# Reading an antibody interface with a Bacteroidales deaminase-reductase domain protein

The starting design is an antibody Fv that sits across helices and neighboring loops of its target, a bacterial bifunctional deaminase-reductase C-terminal domain-containing protein from Bacteroidales. Nothing here rests on measurement; every structure and effect is predicted.

Target: MATVQILAFITLDGYLARRSTFPDLWEHPEKYGITRIREAALSCLGPDVSFMSLTEWKQGHSGVYLAEAALETLPFTDSLLRFDMADELVLYVLPRFQGEGFRLFEGCPGFSLWELAGMRSFDRDVCCLHYRRVAGG

Starting design: VH: QVQLVQSGAEVKKPGASVKVSCKAFGYTFTNYVIHWVRQAPGQGLEWVGWINPKSGRPNYAQKFQGRVTMTRDTSISTAYMELSRLRSDDTAVYYCARSDMLPTPFDIWGQGTMVTVSS VL: DIQMTQSPSSVSASVGDRVTIACRASESIFSYLNWYQQRPGKAPQLLIYAASKLQSGVPSRFSGSGSGTDFTLTINSLQPEDFATYYCQQSYLESLTFGGGTKLEIK

Predicted structure:
């Protein structure tokens, strides 16, 4: 069964990061291990993917389907979390406060358990947190 | 064939409550979100809220927060909307509609349930 | 909440005409815009989703365009069965909102 992985970039104060907040991350994704995450994915999921299609694809394959959180994809990635379709979270925490914007977990998605599967620090004080959904929840 | 079938028309007095049902046929009930939309006579469409039938968790439009309760019974593939403390301006046709759990349109609609609130 | 403004509120047109209906969002909704048709006494039916994608079974004379804040529904070669009210709807925010509707009268 394939893994649905969400890749997101958040600020210290919990907002979905704008490109202008830390441009180097978008200009040089290879420095932060982002290029490898994108290249390892079987496909990038977008907002035209239905629940039924994704369920079929997960059952028919092994590997990673990647969904990147951004303003344009926010309803899609929020729905993956809200409806328990996301298996993994890869959260890049940027060393900036933004003070405004959209939060990744806006609303009340429910009580699910996530285990820390990995953590890396990078140059320029960037941190990456890798979480997996606990099976049975 | 895929369809949503709603309960019959209701006549209520101000201050009462109404509970409308929406039964799903022809698909896996827990794989789709159920929305509720109302339409006052001669007026447009107004979103009331949605329920995730798998978890039972609802999300309500701000205007209805505190007066609406959305529930479901997965054993009979049926969603419910209860609206309390009814007023005359709650007179409307109430529709259920489904969407995919990912953000997509309302592809199947129920036939509507007329709720009349009069003294 | 995102406000959806439709124009015109009503339009009269003849069979065979091309009709255009506008929908404007108060802030960007990207392409999270749906169009519904409601015939008198009937439930709404989906026509267009994701601004421009035609729902299965909908005639090709219907098309949608736009992104951001400005959207258009077009009906080419109007047919008698197209007499209805048309609603746009944003699905970008969880607090879903509809436009006020456009009544199409065929005369």
């Amino acid at each position: 069964m394939a893994t649905v992985q969400i890749l997101a970039f958040i600020t210290l104060d919990g907002y979905l990061a704008r490109r202008s907040t830390f441009p180097d991350l978008w200009e040089h994704p290879e420095k932060y291990g982002i290029t490898r995450i994108r290249e390892a994915a079987l496909s990038c999921l977008g907002p035209d993917v239905s629940f039924m299609s994704l369920t079929e694809w997960k059952q028919g394959h092994s590997g990673v389907y990647l969904a990147e959180a951004a303003l344009e994809t926010l309803p899609f990635t929020d729905s993956l979390l809200r409806f328990d379709m996301a298996d993994e979270l890869v959260l890049y925490v940027l060393p900036r406060f933004q003070g405004e914007g959209f939060r990744l977990f806006e609303g009340c998605p429910g009580f699910s358990l996530w285990e820390l599967a990995g953590m890396r620090s990078f140059d320029r004080d960037v941190c990456c947190l890798h979480y997996r959904r606990v099976a049975g929840g | 064939q895929v369809q949503l079938v709603q309960s019959g028309a209701e006549v209520k007095k101000p201050g009462a409550s109404v509970k409308v049902s929406c039964k799903a046929f022809g698909y896996t009930f827990t794989n789709y979100v159920i929305h509720w939309v109302r339409q006052a006579p001669g007026q447009g469409l107004e979103w009331v809220g949605w329920i995730n039938p798998k978890s039972g968790r609802p999300n309500y439009a701000q205007k209805f927060q505190g007066r609406v309760t959305m529930t479901r019974d997965t054993s009979i593939s049926t969603a419910y909307m209860e609206l309390s403390r009814l007023r005359s301006d709650d007179t409307a046709v109430y529709y259920c509609a489904r969407s995919d759990m990912l953000p997509t349109p309302f592809d199947i609609w129920g036939q509507g349930t007329m709720v009349t609130v009069s003294s | 909440d995102i406000q959806m403004t439709q124009s015109p509120s009503s339009v009269s047109a003849s069979v065979g005409d091309r009709v255009t209906i506008a929908c404007r969002a108060s802030e960007s909704i990207f392409s999270y815009l749906n169009w519904y048709q409601q015939r008198p006494g009937k439930a709404p039916q989906l026509l267009i989703y994701a601004a421009s994608k035609l729902q299965s079974g909908v005639p090709s004379r219907f098309s949608g365009s736009g992104s951001g804040t400005d959207f258009t529904l077009t009906i080419n070669s109007l047919q008698p069965e197209d007499f209805a009210t048309y609603y746009c709807q944003q699905s970008y925010l969880e607090s879903l909102t509809f436009g006020g509707g456009t009544k199409l009268e065929i005369k």

Numbering is sequential along each chain, and binder residues are marked VH or VL. VH V33, W50, N52 and M101 surround target F83, while VH L102, in CDR-H3, lies against target S50, F51, F76 and S79. VL F30, Y32 and Y92 cover the region around target L71, E72 and P75, and VL E94 forms a salt bridge with target R82. Each round is compared with the reference, the best design so far.

## The VL aromatics and the center of CDR-H3

Should I prioritize F to V at VL position 30 when choosing which binders to make? No, deprioritize it; predicted binding falls. In CDR-L1, VL F30 rests against target L71 and E72, whereas valine reaches only E72. The shorter side chain probably gives up useful hydrophobic contact with the leucine, and the starting design remains the reference.

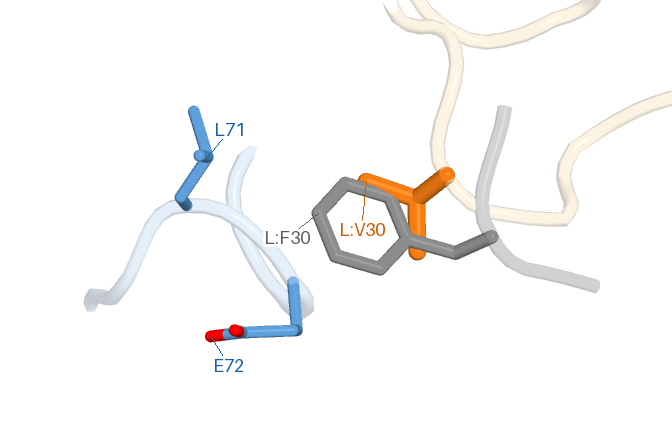
F to V at VL position 30, with the old side chain gray, the new one orange, and target L71 and E72 blue. The close-ups each come from a single predicted structure, whose polar contacts are dashed; the description keeps to bonds found in a majority of the models.

Does combining Y to H at VH position 32, L to D at VH position 102 and Y to W at VL position 32 weaken binding? Yes, the prediction is far weaker. In the reference, VH Y32 grazes target M52, VH L102 occupies a largely hydrophobic patch, and VL Y32 touches target P47 and P75 and hydrogen-bonds to the E72 backbone.

The variant cannot be placed reliably on the target, so its contacts are unknown. Burying a charged aspartate beside target F51 and F76 is a plausible cost, but no single mutation can be blamed. All three are dropped.

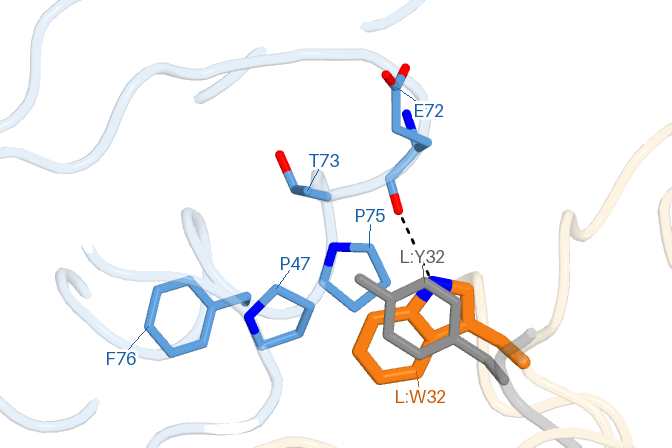
Y to W at VL position 32, with target P47, E72, T73, P75 and F76.

Is binding enhanced by M to N at VH position 101? No, it is predicted to diminish, so methionine stays. Both side chains contact target F51 and F83, but a polar amide presumably suits those rings less well. Neighboring VH D100 also stops packing against target F51. VH R57 gains a hydrogen bond to the target R82 backbone and a salt bridge with target D84, apparently without making up the difference.

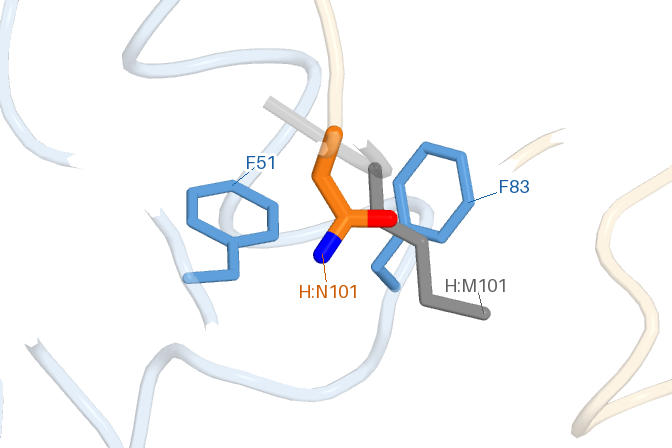
M to N at VH position 101, beside target F51 and F83.

## CDR-L3

What does Y to F at VL position 92 do to binding? It weakens predicted binding, and tyrosine is kept. Phenylalanine still meets target P75 and also lies against L71, but it lacks the hydroxyl and loses the hydrogen bond to the L71 backbone. That loss is the likely cost.

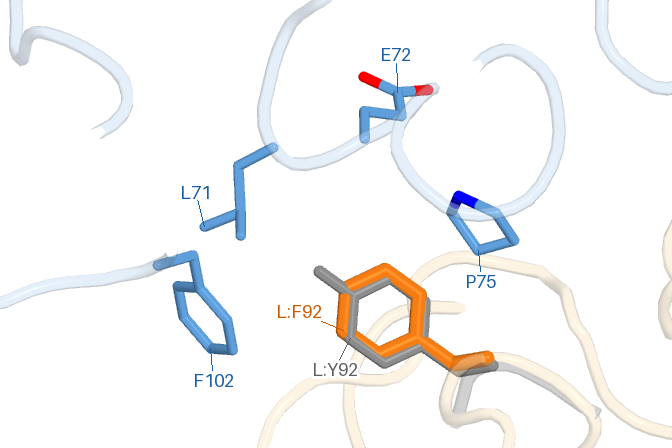
Y to F at VL position 92, with target L71, E72, P75 and F102.

Does the variant with L to R at VL position 93 bind more tightly than the reference? Yes, it is predicted to, and it becomes the reference. Leucine only brushes target F102, while arginine settles against it. Its longer chain and flat, charged tip suit an aromatic neighbor, which may explain the gain even though VH N31 loses contact with target M52.

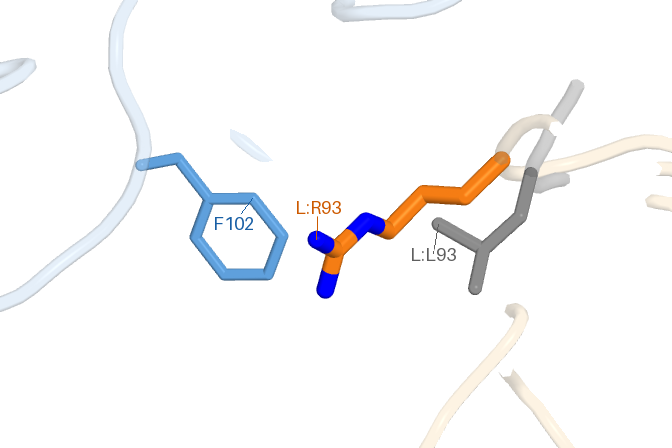
L to R at VL position 93, beside target F102.

## CDR-H2 and the flank of CDR-H3

Suppose N to F at VH position 52 were introduced. What would happen to binding? Little change is predicted, so the reference stands. Either side chain lies against target F83, and the larger ring finds no additional partner. Elsewhere, VH R57 loses a contact with target F111.

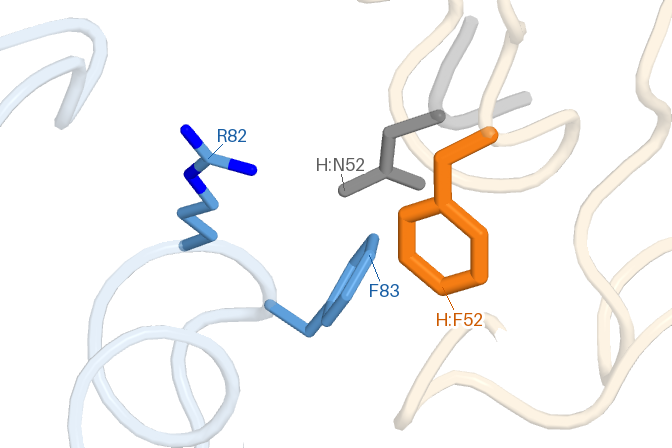
N to F at VH position 52, with target R82 and F83.

Should I prioritize P to I at VH position 103? Yes, prioritize it; predicted binding rises. In the current reference, the proline just skims target P47. Isoleucine lies along target D48, V49 and S50, and VH N31 regains target M52. The branched side chain seems to fill space beside this target loop, and the mutation is carried forward.

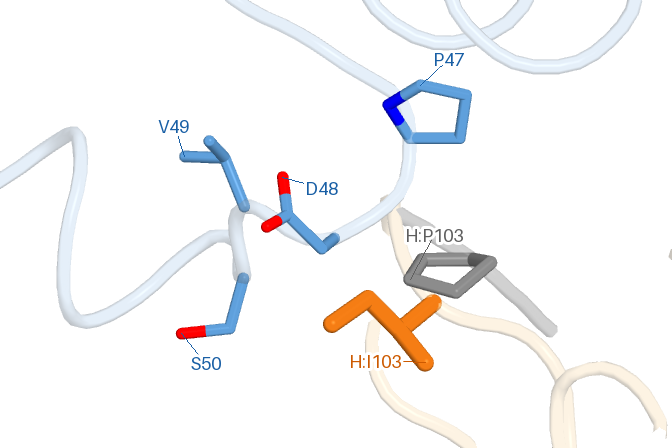
P to I at VH position 103, with target P47, D48, V49 and S50.

## The VL tyrosines around target P75

Does Y to H at VL position 92 weaken binding? Yes, the predicted loss is large, and tyrosine stays. Histidine keeps both the hydrogen bond to the target L71 backbone and the contact with P75, so the contacts do not explain the result. Taken with the phenylalanine round, it suggests that the site prefers tyrosine's combination of ring size and hydroxyl.

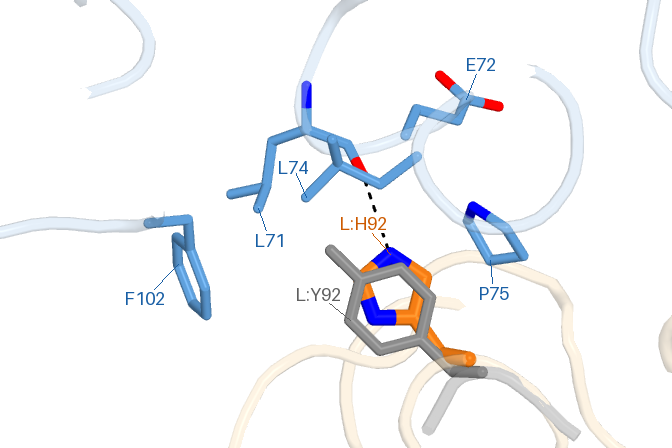
Y to H at VL position 92, with target L71, E72, L74, P75 and F102.

Is binding enhanced by Y to A at VL position 32? No, computed binding is diminished. Tyrosine spans target P47, E72 and P75 and hydrogen-bonds to the E72 backbone. Alanine makes no lasting contact, probably because a methyl group cannot reach that far. The mutation is discarded.

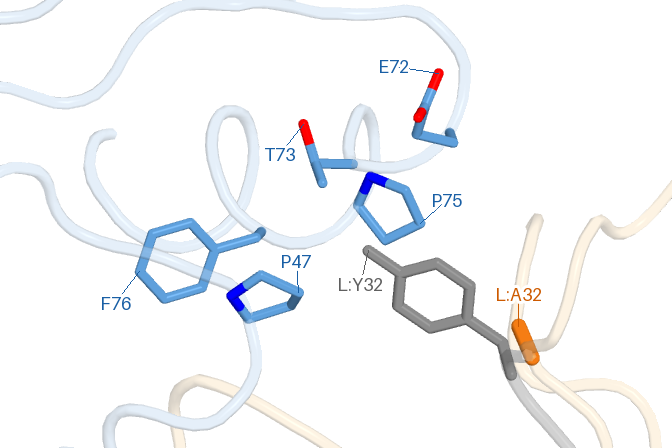
Y to A at VL position 32, with target P47, E72, T73, P75 and F76.

## Around target F51 and F83

What does N to F at VH position 52 do now that VH I103 is present? Nothing notable; predicted binding holds steady. The ring again meets only target F83, as asparagine does, and the reference is unchanged.

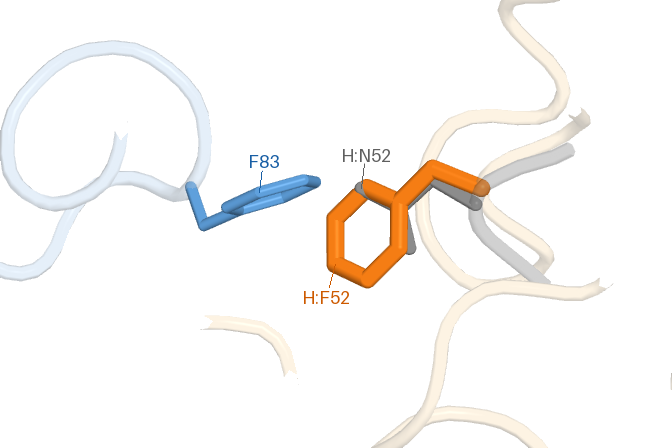
N to F at VH position 52, beside target F83.

Does a variant combining N to F at VH position 52, M to P at VH position 101 and F to Y at VL position 30 bind more tightly than the reference? Yes, more tightly in the prediction, and all three mutations are carried forward. VH F52 now reaches target F51 as well as F83. VH P101 keeps methionine's contacts with both rings, and VL Y30 still covers target L71 and E72.

Elsewhere, VH R57 gains a hydrogen bond to the target R82 backbone and a salt bridge with D84, and VL Y92 picks up target L74. VH N31 loses target F51, while VL Y32 loses target P47 and its hydrogen bond to E72. Proline may stiffen CDR-H3 and leave room for VH F52, but this round cannot apportion the credit.

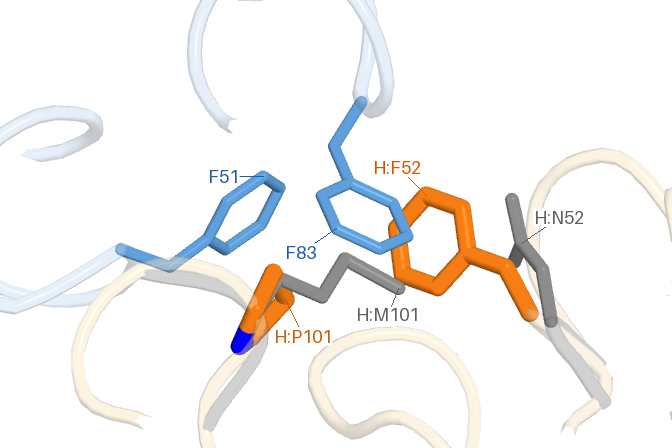
M to P at VH position 101 and N to F at VH position 52, with target F51 and F83.

Suppose F to V at VH position 52 were introduced. What would happen to binding? It would be expected to weaken, so phenylalanine stays. Valine keeps target F83 but misses F51. VH W50 also loses target F83, and VH R57 loses its polar links to target R82 and D84, although the contacts that VH N31 and VL Y32 have just given up return. With proline at VH position 101, a large ring seems useful for spanning both target phenylalanines.

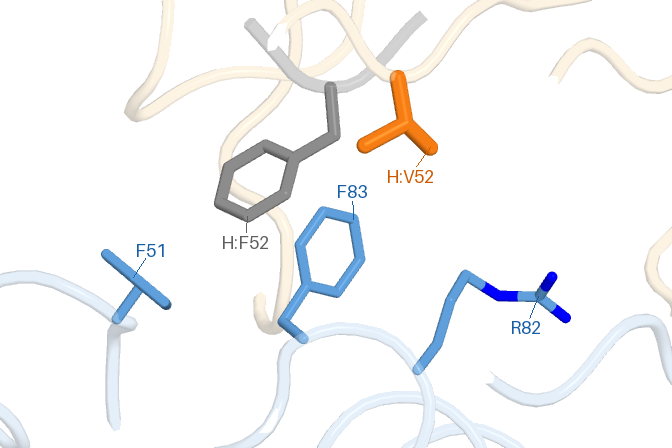
F to V at VH position 52, with target F51, R82 and F83.

## Target R82 and the CDR-H3 loop

Should I prioritize E to D at VL position 94? There is no particular reason to; predicted binding is unchanged, and glutamate stays. In this reference, glutamate only lightly touches target R82, E106 and G107, whereas aspartate forms a salt bridge with R82. The cost of removing water from the charges may offset what their pairing gains.

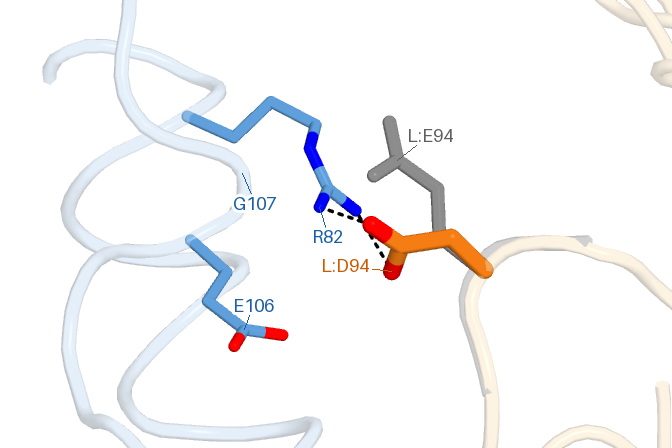
E to D at VL position 94, with target R82, E106 and G107.

Do three VH mutations together, F to N at position 52, P to G at position 101 and L to F at position 102, weaken binding? Yes, predicted binding drops sharply, and none is kept. All three positions lose target F51. VH N52 retains target F83, which VH G101 hardly reaches. VH F102 meets only target P75, abandoning leucine's site among S50, F51, F76, S79 and L80.

VH I103 also trades target V49 for P75, VH D100 stops packing against target S50, and VH R57 loses target P109, though VL Y32 regains its hydrogen bond to target E72. A flexible glycine next to a bulky ring may unseat the loop, but the individual effects are not separated.

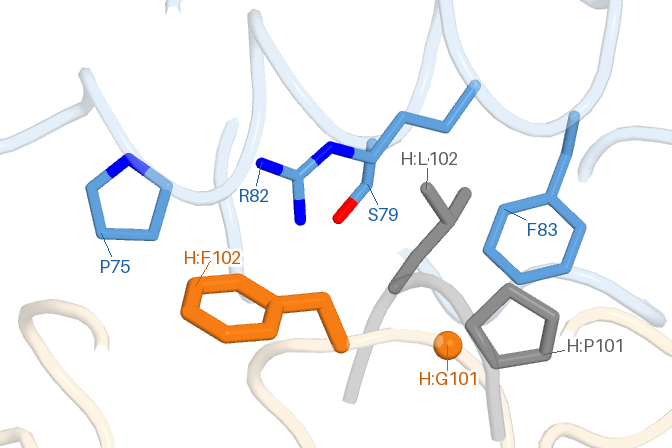
L to F at VH position 102 and P to G at VH position 101, with the old binder overlaid on the new pose beside target P75, S79, R82 and F83.

Is binding enhanced by P to K at VH position 105? Yes, predicted binding is enhanced, and lysine joins the reference. Neither residue makes a persistent contact with the target, so the contacts offer no explanation. An indirect effect through loop shape or charge is possible.

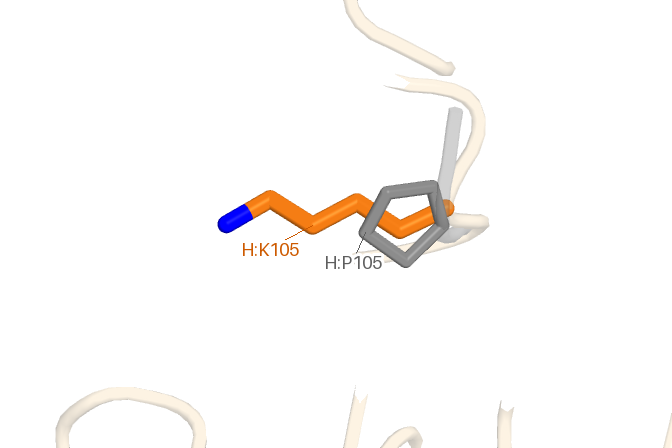
P to K at VH position 105, with no target residue near enough to draw.

## What the target wants

The best design is predicted to bind far better than the start. It carries VH F52, P101, I103 and K105, together with VL Y30 and R93.

Final design: VH: QVQLVQSGAEVKKPGASVKVSCKAFGYTFTNYVIHWVRQAPGQGLEWVGWIFPKSGRPNYAQKFQGRVTMTRDTSISTAYMELSRLRSDDTAVYYCARSDPLITKFDIWGQGTMVTVSS VL: DIQMTQSPSSVSASVGDRVTIACRASESIYSYLNWYQQRPGKAPQLLIYAASKLQSGVPSRFSGSGSGTDFTLTINSLQPEDFATYYCQQSYRESLTFGGGTKLEIK

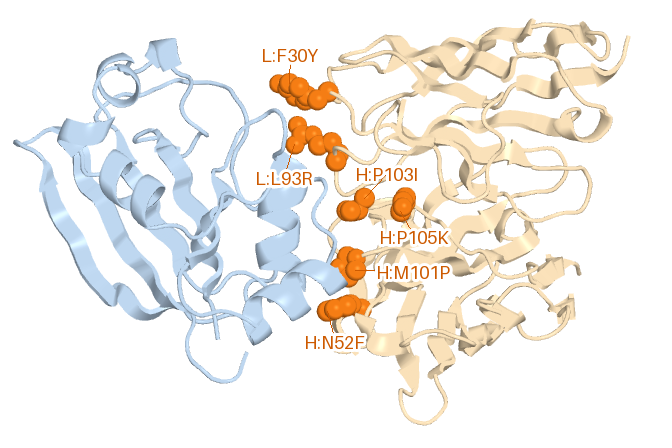
The whole final complex, with the target pale blue, the binder pale orange and side chains that differ from the start as orange spheres.

The predictions favor a hydrophobic center around target F51 and F83, supplied here by VH V33, W50, F52 and P101, with VH F52 favored only in combination. Beside them, they favor leucine at VH position 102, reaching target F76 and L80, and isoleucine at VH position 103, lying along target D48 to S50. Lysine at VH position 105 helps without a direct contact.

Around target L71 to P75, they favor aromatics at VL positions 30 and 32 and tyrosine in particular at VL position 92. Charged residues complete the modelled interface. VL R93 lies against target F102 and pairs with E106, VH R57 pairs with target D84, and VH D100 hydrogen-bonds to the target F51 backbone. Either acidic residue serves at VL position 94, near target R82.

The predictions argue against shrinking the VL aromatics or VH F52 to small aliphatic residues, replacing VL Y92 even with similar rings, and placing asparagine at VH position 101. Charge or extra bulk at VH position 102 also looks risky, though both appear only alongside other mutations.